# Mutating a nanobody against a YqcC-like protein

The nanobody covered a patch of helices and flanking loops on a YqcC-like domain-containing protein from Halothiobacillus. This surface mixed hydrophobic side chains with arginines and exposed backbone. Nothing here was measured in an experiment: all structures and binding effects were predicted by computer.

Target sequence: MSLKAPAPSDLFTLLDEIAYTLREIGLNTERPSDAALASTAPFCFDTLEFHAWLEWVFLPRMQQTIEHERNLAAPCSIAPLAEYQFATYAEPTHHLLALLTELDTQINAYFDFPAENQI

Starting nanobody: QVQLQESGGGLVQPGGSLRLSCAASGFTVGTYDMSWVRQAPGEGREWVSDIDHLLGMEFYADSVKGRFTIARDNVKNTLYLLMDSLKSDDTAVYYCARKTPGSYNDIEKYDHWGQGTQVTVSS

In silico complex, binder last:
């Protein structure tokens, strides 16, 4: 018996849990300015803190990708980046990191990236 | 001024291959999210593929997955669509488009379009 790949609703639930956890640990923000969101730097490092980039750029983009049935071409790997970025945060980010690790797993199963293709 | 110029379209037999190019000017292609969108005669526009500038992630419509590859060359400032195993259903005008910066809640919001290049797949 093979485990069934997640449904879109499972992914939306996980995205919501990540957003909720950001709020629970005090990392949610007001919406950044249009100029900040229009940054062309990787993960908007010149205009946004990493947690703001997660809330306002990464999560909405991923939700849109799933809603519009757009197929990702390569495995998602946000958790290692998040681990690096959160290393200097004072806030309790352990649960948030666990959710992002689960998101990588679920996204990659959803887009049919077998576990043996991940390191 | 921002301009996008597509090329590389043409007539091809089913099963054939084409490479579309989109030469960009007025901005750096690698710093924006870019899309290929196509429009068959008498139909609305159909999204084909994206490449995002933040994480370099590539996305494809179900209808082209496994057959088309989006790519970019930042030195030539050019976006590509490599099309393999072409089918008659792929006949359309293909446009490259630049996504509006900061529009992460609206994945189909574009601020600039090219003129399009015709791809015709016929036996």
């Amino acid at each position: 018996m093979s485990l069934k790949a997640p449904a879109p609703s499972d992914l939306f639930t996980l995205l919501d849990e990540i957003a909720y956890t950001l709020r629970e640990i005090g990392l949610n923000t007001e919406r950044p300015s249009d100029a900040a969101l229009a940054s062309t730097a990787p993960f908007c490092f010149d205009t946004l803190e990493f947690h703001a980039w997660l809330e306002w750029v990464f999560l909405p983009r991923m939700q849109q990708t799933i809603e519009h049935e757009r197929n990702l071409a390569a495995p998602c790997s946000i958790a290692p980046l998040a681990e690096y970025q959160f290393a200097t945060y004072a806030e309790p980010t352990h649960h948030l990191l666990a959710l992002l690790t689960e998101l990588d797993t679920q996204i990659n199963a959803y887009f049919d990236f077998p576990a043996e293709n991940q390191i | 001024q921002v301009q996008l110029q597509e090329s590389g379209g043409g007539l091809v037999q089913p099963g054939g291959s084409l490479r579309l190019s989109c030469a960009a000017s007025g901005f750096t292609v690698g710093t924006y999210d870019m899309s290929w969108v196509r429009q068959a005669p008498g139909e609305g526009r159909e999204w084909v593929s994206d490449i995002d500038h933040l994480l370099g992630m590539e996305f494809y419509a179900d209808s082209v997955k496994g057959r088309f590859t989006i790519a970019r060359d930042n030195v030539k400032n050019t976006l590509y669509l490599l099309m393999d195993s072409l089918k008659s259903d792929d006949t359309a005008v293909y446009y490259c488009a630049r996504k509006t910066p900061g529009s992460y809640n609206d994945i189909e919001k574009y601020d600039h379009w090219g003129q399009g290049t015709q791809v015709t797949v016929s036996s």

Numbering runs sequentially along each chain, without an antibody scheme. At the start, binder Asp33 and Asp50 formed salt bridges with target Arg61 and Arg70, respectively, and all three binding loops (CDR1 to CDR3) made contact. Each round mutated the parent, meaning the best nanobody so far.

## Round 1: T31S/E58I

Thr31 in CDR1 rested on target Thr40, while Glu58 in CDR2 shared a backbone hydrogen bond with target Ala73. Mutating both brought a large predicted gain, and the variant became the parent. Those contacts survived, and Ile58 also packed against Ala73. The added nonpolar contact may explain the gain, though neither mutation was tested alone.

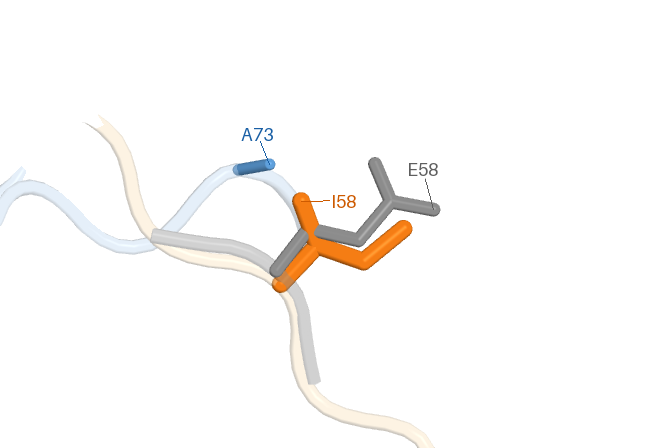
E58I beside target Ala73, with the old side chain gray, the new one orange and the target blue. These views use one predicted model apiece and draw its polar contacts as dashes; the description keeps to bonds found in a majority of the models.

## Round 2: L54Q/Y104F/D106E

Leu54 in CDR2 touched target Val57. In CDR3, Tyr104 lay against target Leu37 and Val57 and hydrogen-bonded to the Leu37 backbone, while Asp106 grazed target Gln64. Predicted affinity fell, so the parent stayed.

Gln54 gained hydrogen bonds to target Phe43 and Trp53, but Phe104, lacking a hydroxyl, lost the bond to Leu37. Glu106 made no lasting contact, and binder Asn105 and Ile107 lost their backbone bonds to Gln64. The CDR3 losses plausibly outweighed the new bonds.

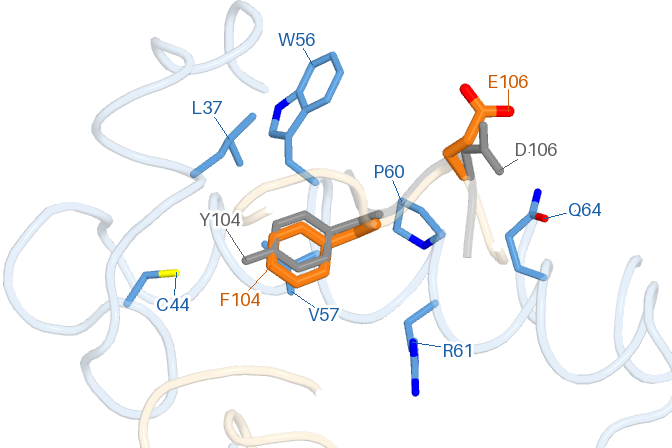
Y104F and D106E with target residues including Leu37, Val57 and Gln64.

## Round 3: H53Y/L55H

In CDR2, His53 bonded to the backbone of target Ser39 and touched Thr40, while Leu55 met target Trp53 and Phe58. The variant was predicted to bind more weakly and was dropped. It adopted a different pose, with Tyr53 against target Leu37 and bonded to the Trp56 backbone, and His55 only brushing Leu37 and Arg61. Losing leucine's fit against the aromatic rings may have encouraged the shift.

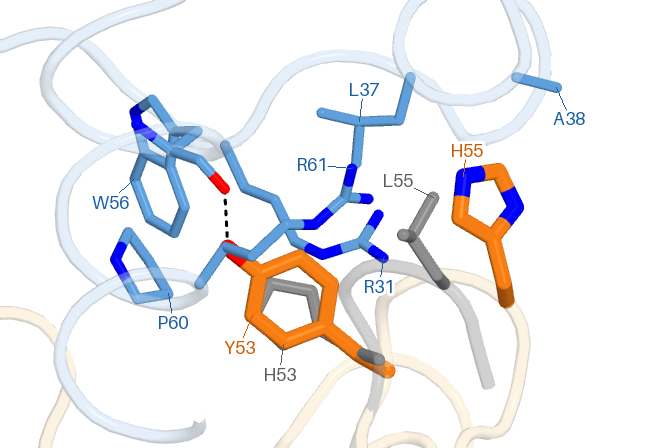
H53Y and L55H near target Leu37, Trp56 and Arg61, with the old binder laid onto the new pose.

## Round 4: Y32Q/L54I/G56D

Tyr32 in CDR1 leaned on target Thr40. In CDR2, Leu54 touched target Val57, and Gly56 had no stable partner. The modelled interface improved, and all three mutations were carried forward.

Ile54 reached target Trp53 and Arg61 as well as Val57, whereas Gln32 hardly met Thr40 and Asp56 stayed uninvolved. Binder Met57 and Ser103 gained contacts with target Met62 and Arg61, respectively, although binder His53 lost its hydrogen bond and Glu108 its salt bridge. Isoleucine's branching may have suited this hydrophobic patch, but its effect was not isolated.

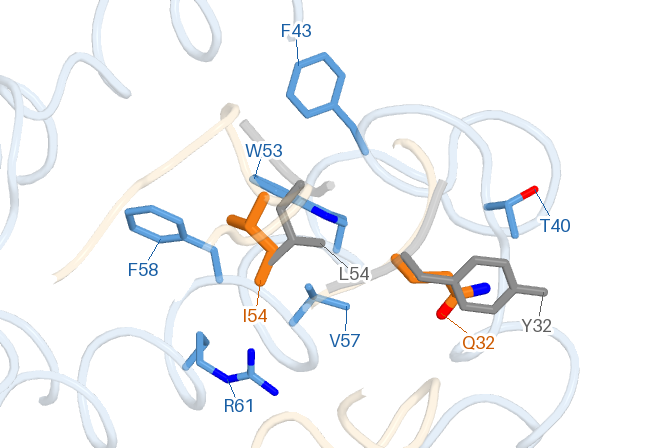
L54I and Y32Q with target Thr40, Trp53, Val57 and Arg61.

## Round 5: I54Y/I58Y

Tyrosines replaced Ile54, which sat against target Trp53, Val57 and Arg61, and Ile58, which lay on target Ala73. The result was a large predicted loss, and the parent was retained. No reliable pose emerged, so crowding by the bulkier rings in CDR2 was only a possible cause.

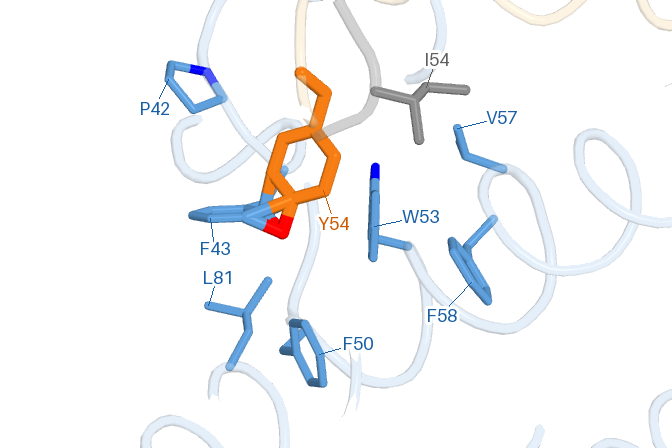
I54Y among target Phe43, Trp53, Val57 and Phe58.

## Round 6: S31D/I54N/K99S

Binder Ser31 touched target Thr40, Ile54 occupied the hydrophobic patch, and Lys99 in CDR3 lay near the like charges of target Arg61 and Arg70. This variant was far inferior by the score and was discarded. It could not be placed with confidence. Any relief of charge repulsion may have been outweighed by putting polar asparagine on a nonpolar surface.

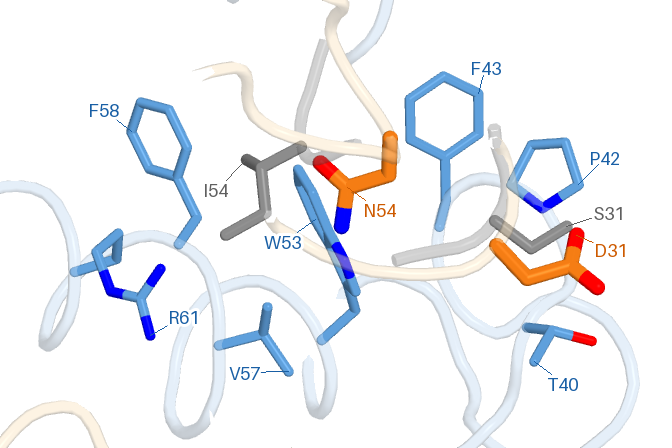
I54N and S31D near target Thr40, Trp53 and Val57, with the variant laid onto the parent's pose.

## Round 7: Q32T/P101S

Gln32 in CDR1 skimmed target Thr40, and Pro101 in CDR3 rested on target Ala38. Predicted affinity fell sharply, leaving the parent in place. The pose was too uncertain for contacts to explain this, although removing a rigid proline could have loosened CDR3.

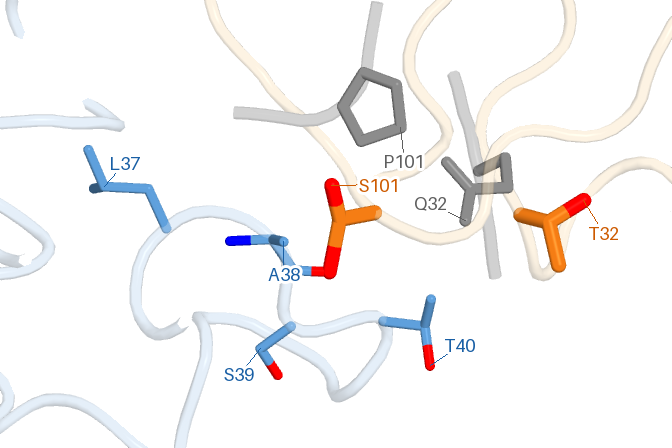
P101S and Q32T beside target Leu37, Ala38, Ser39 and Thr40.

## Round 8: I54L/I58A

In CDR2, Ile54 contacted target Trp53, Val57 and Arg61, and Ile58 covered target Ala73. With leucine and alanine in their places, the modelled interface deteriorated greatly, and neither was kept.

Leu54 still made contacts, now including target Ser39, Phe43 and Cys44. Ala58 held the backbone bond to Ala73 but lost the packing, and binder Ser103 lost its bond to Arg61. Alanine was probably too short, though the altered seating of residue 54 may also have mattered.

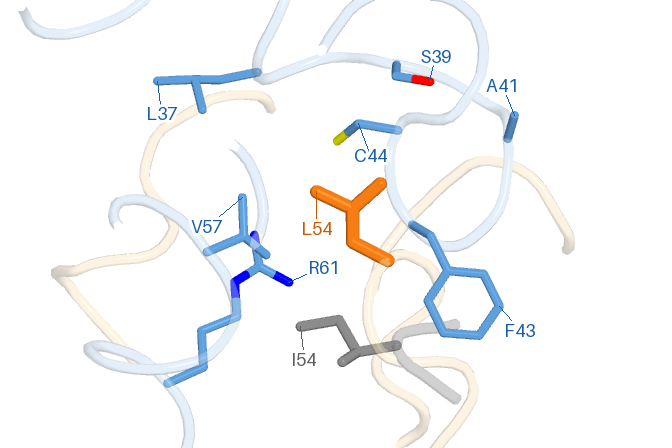
I54L with target Ser39, Phe43, Cys44, Val57 and Arg61.

## Round 9: H53Y/N105K

His53 in CDR2 by now only grazed target Ser39, while Asn105 in CDR3 bonded through its backbone to target Gln64. The variant was predicted to bind far more weakly and was set aside. No dependable pose was found. Tyrosine at 53 had also accompanied a loss in round 3, suggesting a poor fit, but it was never tried alone.

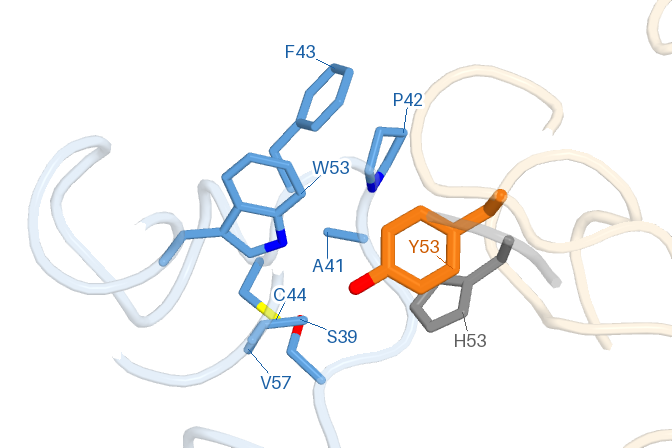
H53Y near target Ser39, Ala41, Phe43 and Trp53.

## Round 10: H53R

Binder His53, with its light touch on target Ser39, was changed to arginine. Predicted affinity rose, making this the new parent. Arg53 hydrogen-bonded to the backbone of target Ser39, Thr40 and Ala41 and packed against Thr40, although binder Leu55 lost contact with target Phe43. The gain belonged to this mutation, probably because arginine's long side chain brought hydrogen-bond donors within reach of the loop's carbonyls.

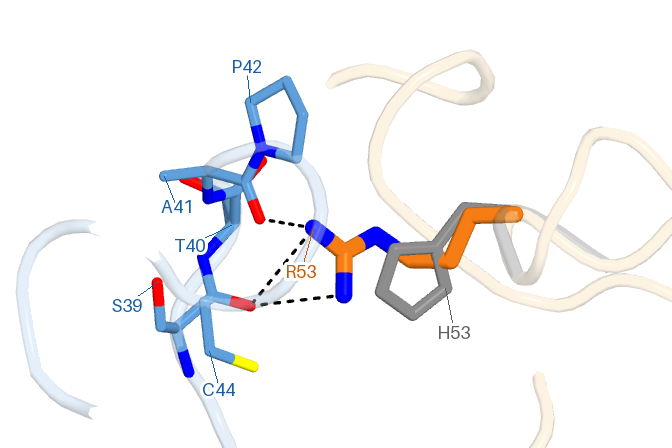
H53R beside target Ser39, Thr40 and Ala41.

## Round 11: D33Y/I107W

Asp33 in CDR1 formed a salt bridge with target Arg61. Ile107 in CDR3 nestled among target Arg61, Gln64, His68 and Arg70. A large predicted loss followed, and the parent stood. The binding geometry was unresolved, but removing a charge pair and forcing tryptophan into a snug site were both plausible costs.

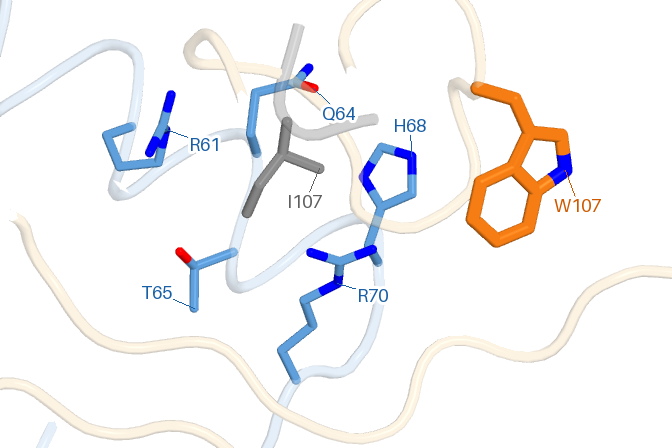
I107W near target Arg61, Gln64, His68 and Arg70, with the variant laid onto the parent's pose.

## Round 12: Y104I/N105Q/E108W

In CDR3, Tyr104 engaged target Leu37, Val57 and Arg61, Asn105 bonded to target Gln64, and Glu108 touched target His68. By the score, the triple mutant was far inferior, and it went no further.

Ile104 merely brushed target Arg31, and Gln105 scarcely reached Gln64, although Trp108 packed against His68 and Arg70. Binder Arg53, Met57 and Ser103 also lost contacts. Losing tyrosine's ring and hydroxyl may have helped unseat the loop.

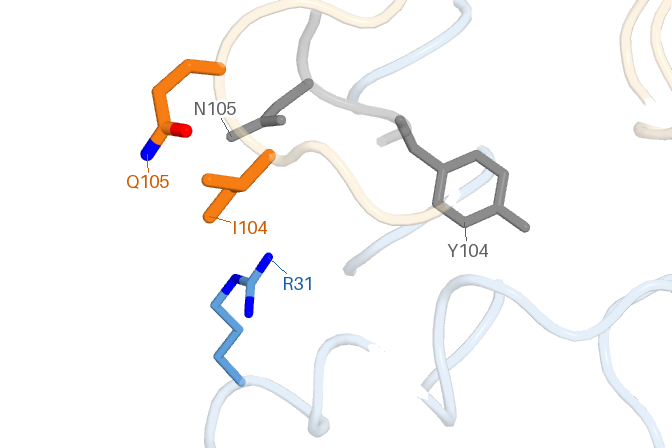
Y104I and N105Q with target Arg31, the old binder laid onto the new pose.

## Round 13: F59S

Phe59 in CDR2 lay across target Thr65, Arg70, Asn71 and Leu72. With serine there, the modelled interface deteriorated, so phenylalanine stayed. Ser59 lost Thr65 while keeping the other neighbours, and binder Met57 lost contact with target Cys76. The ring probably filled space that serine could not.

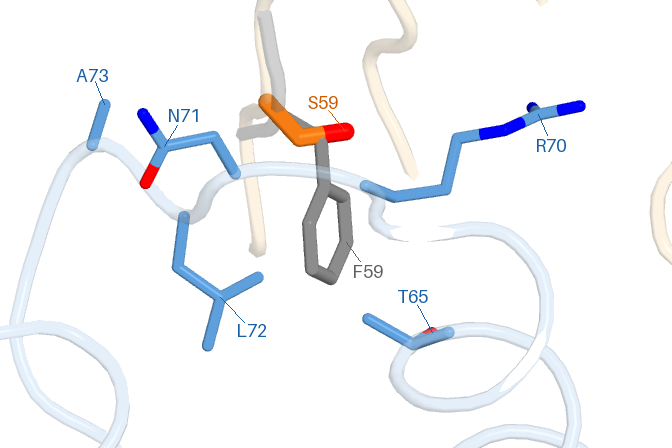
F59S with target Thr65, Arg70, Asn71 and Leu72.

## Round 14: D33Y/I107L

Binder Asp33, the partner of target Arg61, again became tyrosine, while Ile107, against target Arg61, Gln64, His68 and Arg70, became leucine. Predicted affinity fell steeply, and the parent was unchanged.

Leu107 preserved isoleucine's contacts, but Tyr33 only packed against Arg61. Binder Ser103 and Tyr104 also lost their backbone bonds to that arginine. The missing salt bridge was therefore the likelier cause, though D33Y was never isolated.

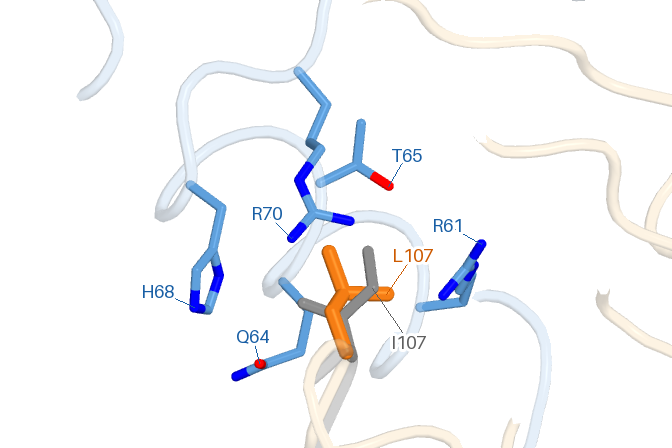
I107L among target Arg61, Gln64, His68 and Arg70.

## Round 15: I58A/N105G

Binder Ile58 packed against target Ala73, and the backbone of binder Asn105 bonded to target Gln64. Trimming both produced a large predicted loss, and the variant was rejected. Its placement was uncertain. Alanine may again have sacrificed packing, while glycine may have made CDR3 too flexible.

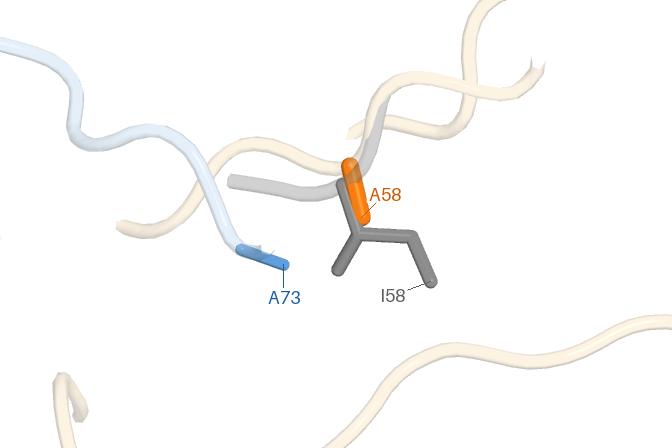
I58A next to target Ala73.

## Round 16: D52N/L55N

In CDR2, Asp52 formed a salt bridge with target Arg61, and Leu55 touched target Phe58 and Ile78. With asparagine at both positions, the nanobody was predicted to bind much more weakly, so the parent remained. No trustworthy pose resulted. Either the lost charge or the lost hydrophobic side chain could have been responsible.

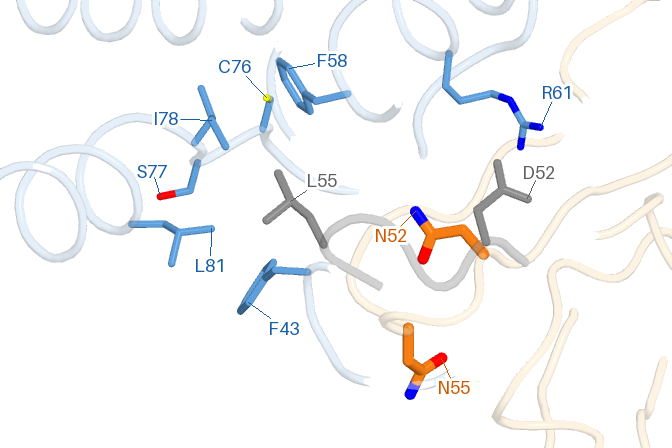
L55N and D52N near target Phe58, Arg61 and Ile78, with the variant laid onto the parent's pose.

## What the predictions favored

The best design came from round 10. It carried T31S/Y32Q/H53R/L54I/G56D/E58I, had a confidently modelled interface, and was far superior to the start by the score.

Final nanobody: QVQLQESGGGLVQPGGSLRLSCAASGFTVGSQDMSWVRQAPGEGREWVSDIDRILDMIFYADSVKGRFTIARDNVKNTLYLLMDSLKSDDTAVYYCARKTPGSYNDIEKYDHWGQGTQVTVSS

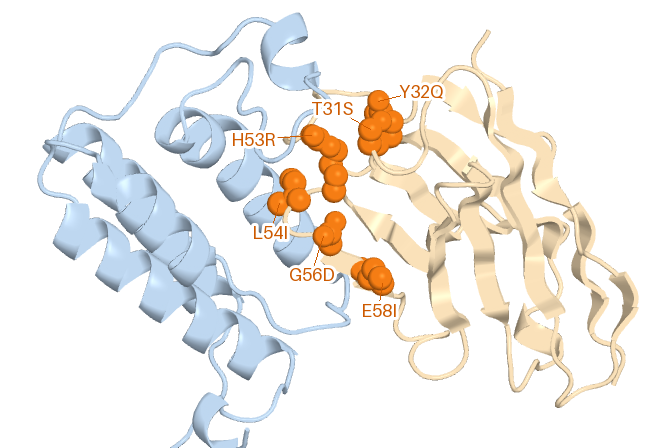
The final complex, with the target pale blue, the binder pale orange and side chains that differ from the start as orange spheres.

The predictions favored acidic partners for the target's arginines: binder Asp33 and Asp52 for Arg61, and Asp50 for Arg70. In CDR2, they favored arginine at 53 to bond with the target's loop backbone and phenylalanine at 59 for broad packing, the two preferences supported by single mutations.

Evidence from combined mutations pointed to medium-sized nonpolar side chains at binder Ile54, Leu55 and Ile58, and to keeping Pro101 and Tyr104 in CDR3. The best model also retained backbone bonds from binder Tyr60 to target Asn71, and from binder Asn105 and Ile107 to target Gln64.

The changes to avoid, as far as these predictions showed, were neutralizing binder positions 33 or 52, making 54 or 55 polar, shrinking 58 or 59, removing the hydroxyl at 104, and placing large aromatic rings at 53, 54, 58 or 107.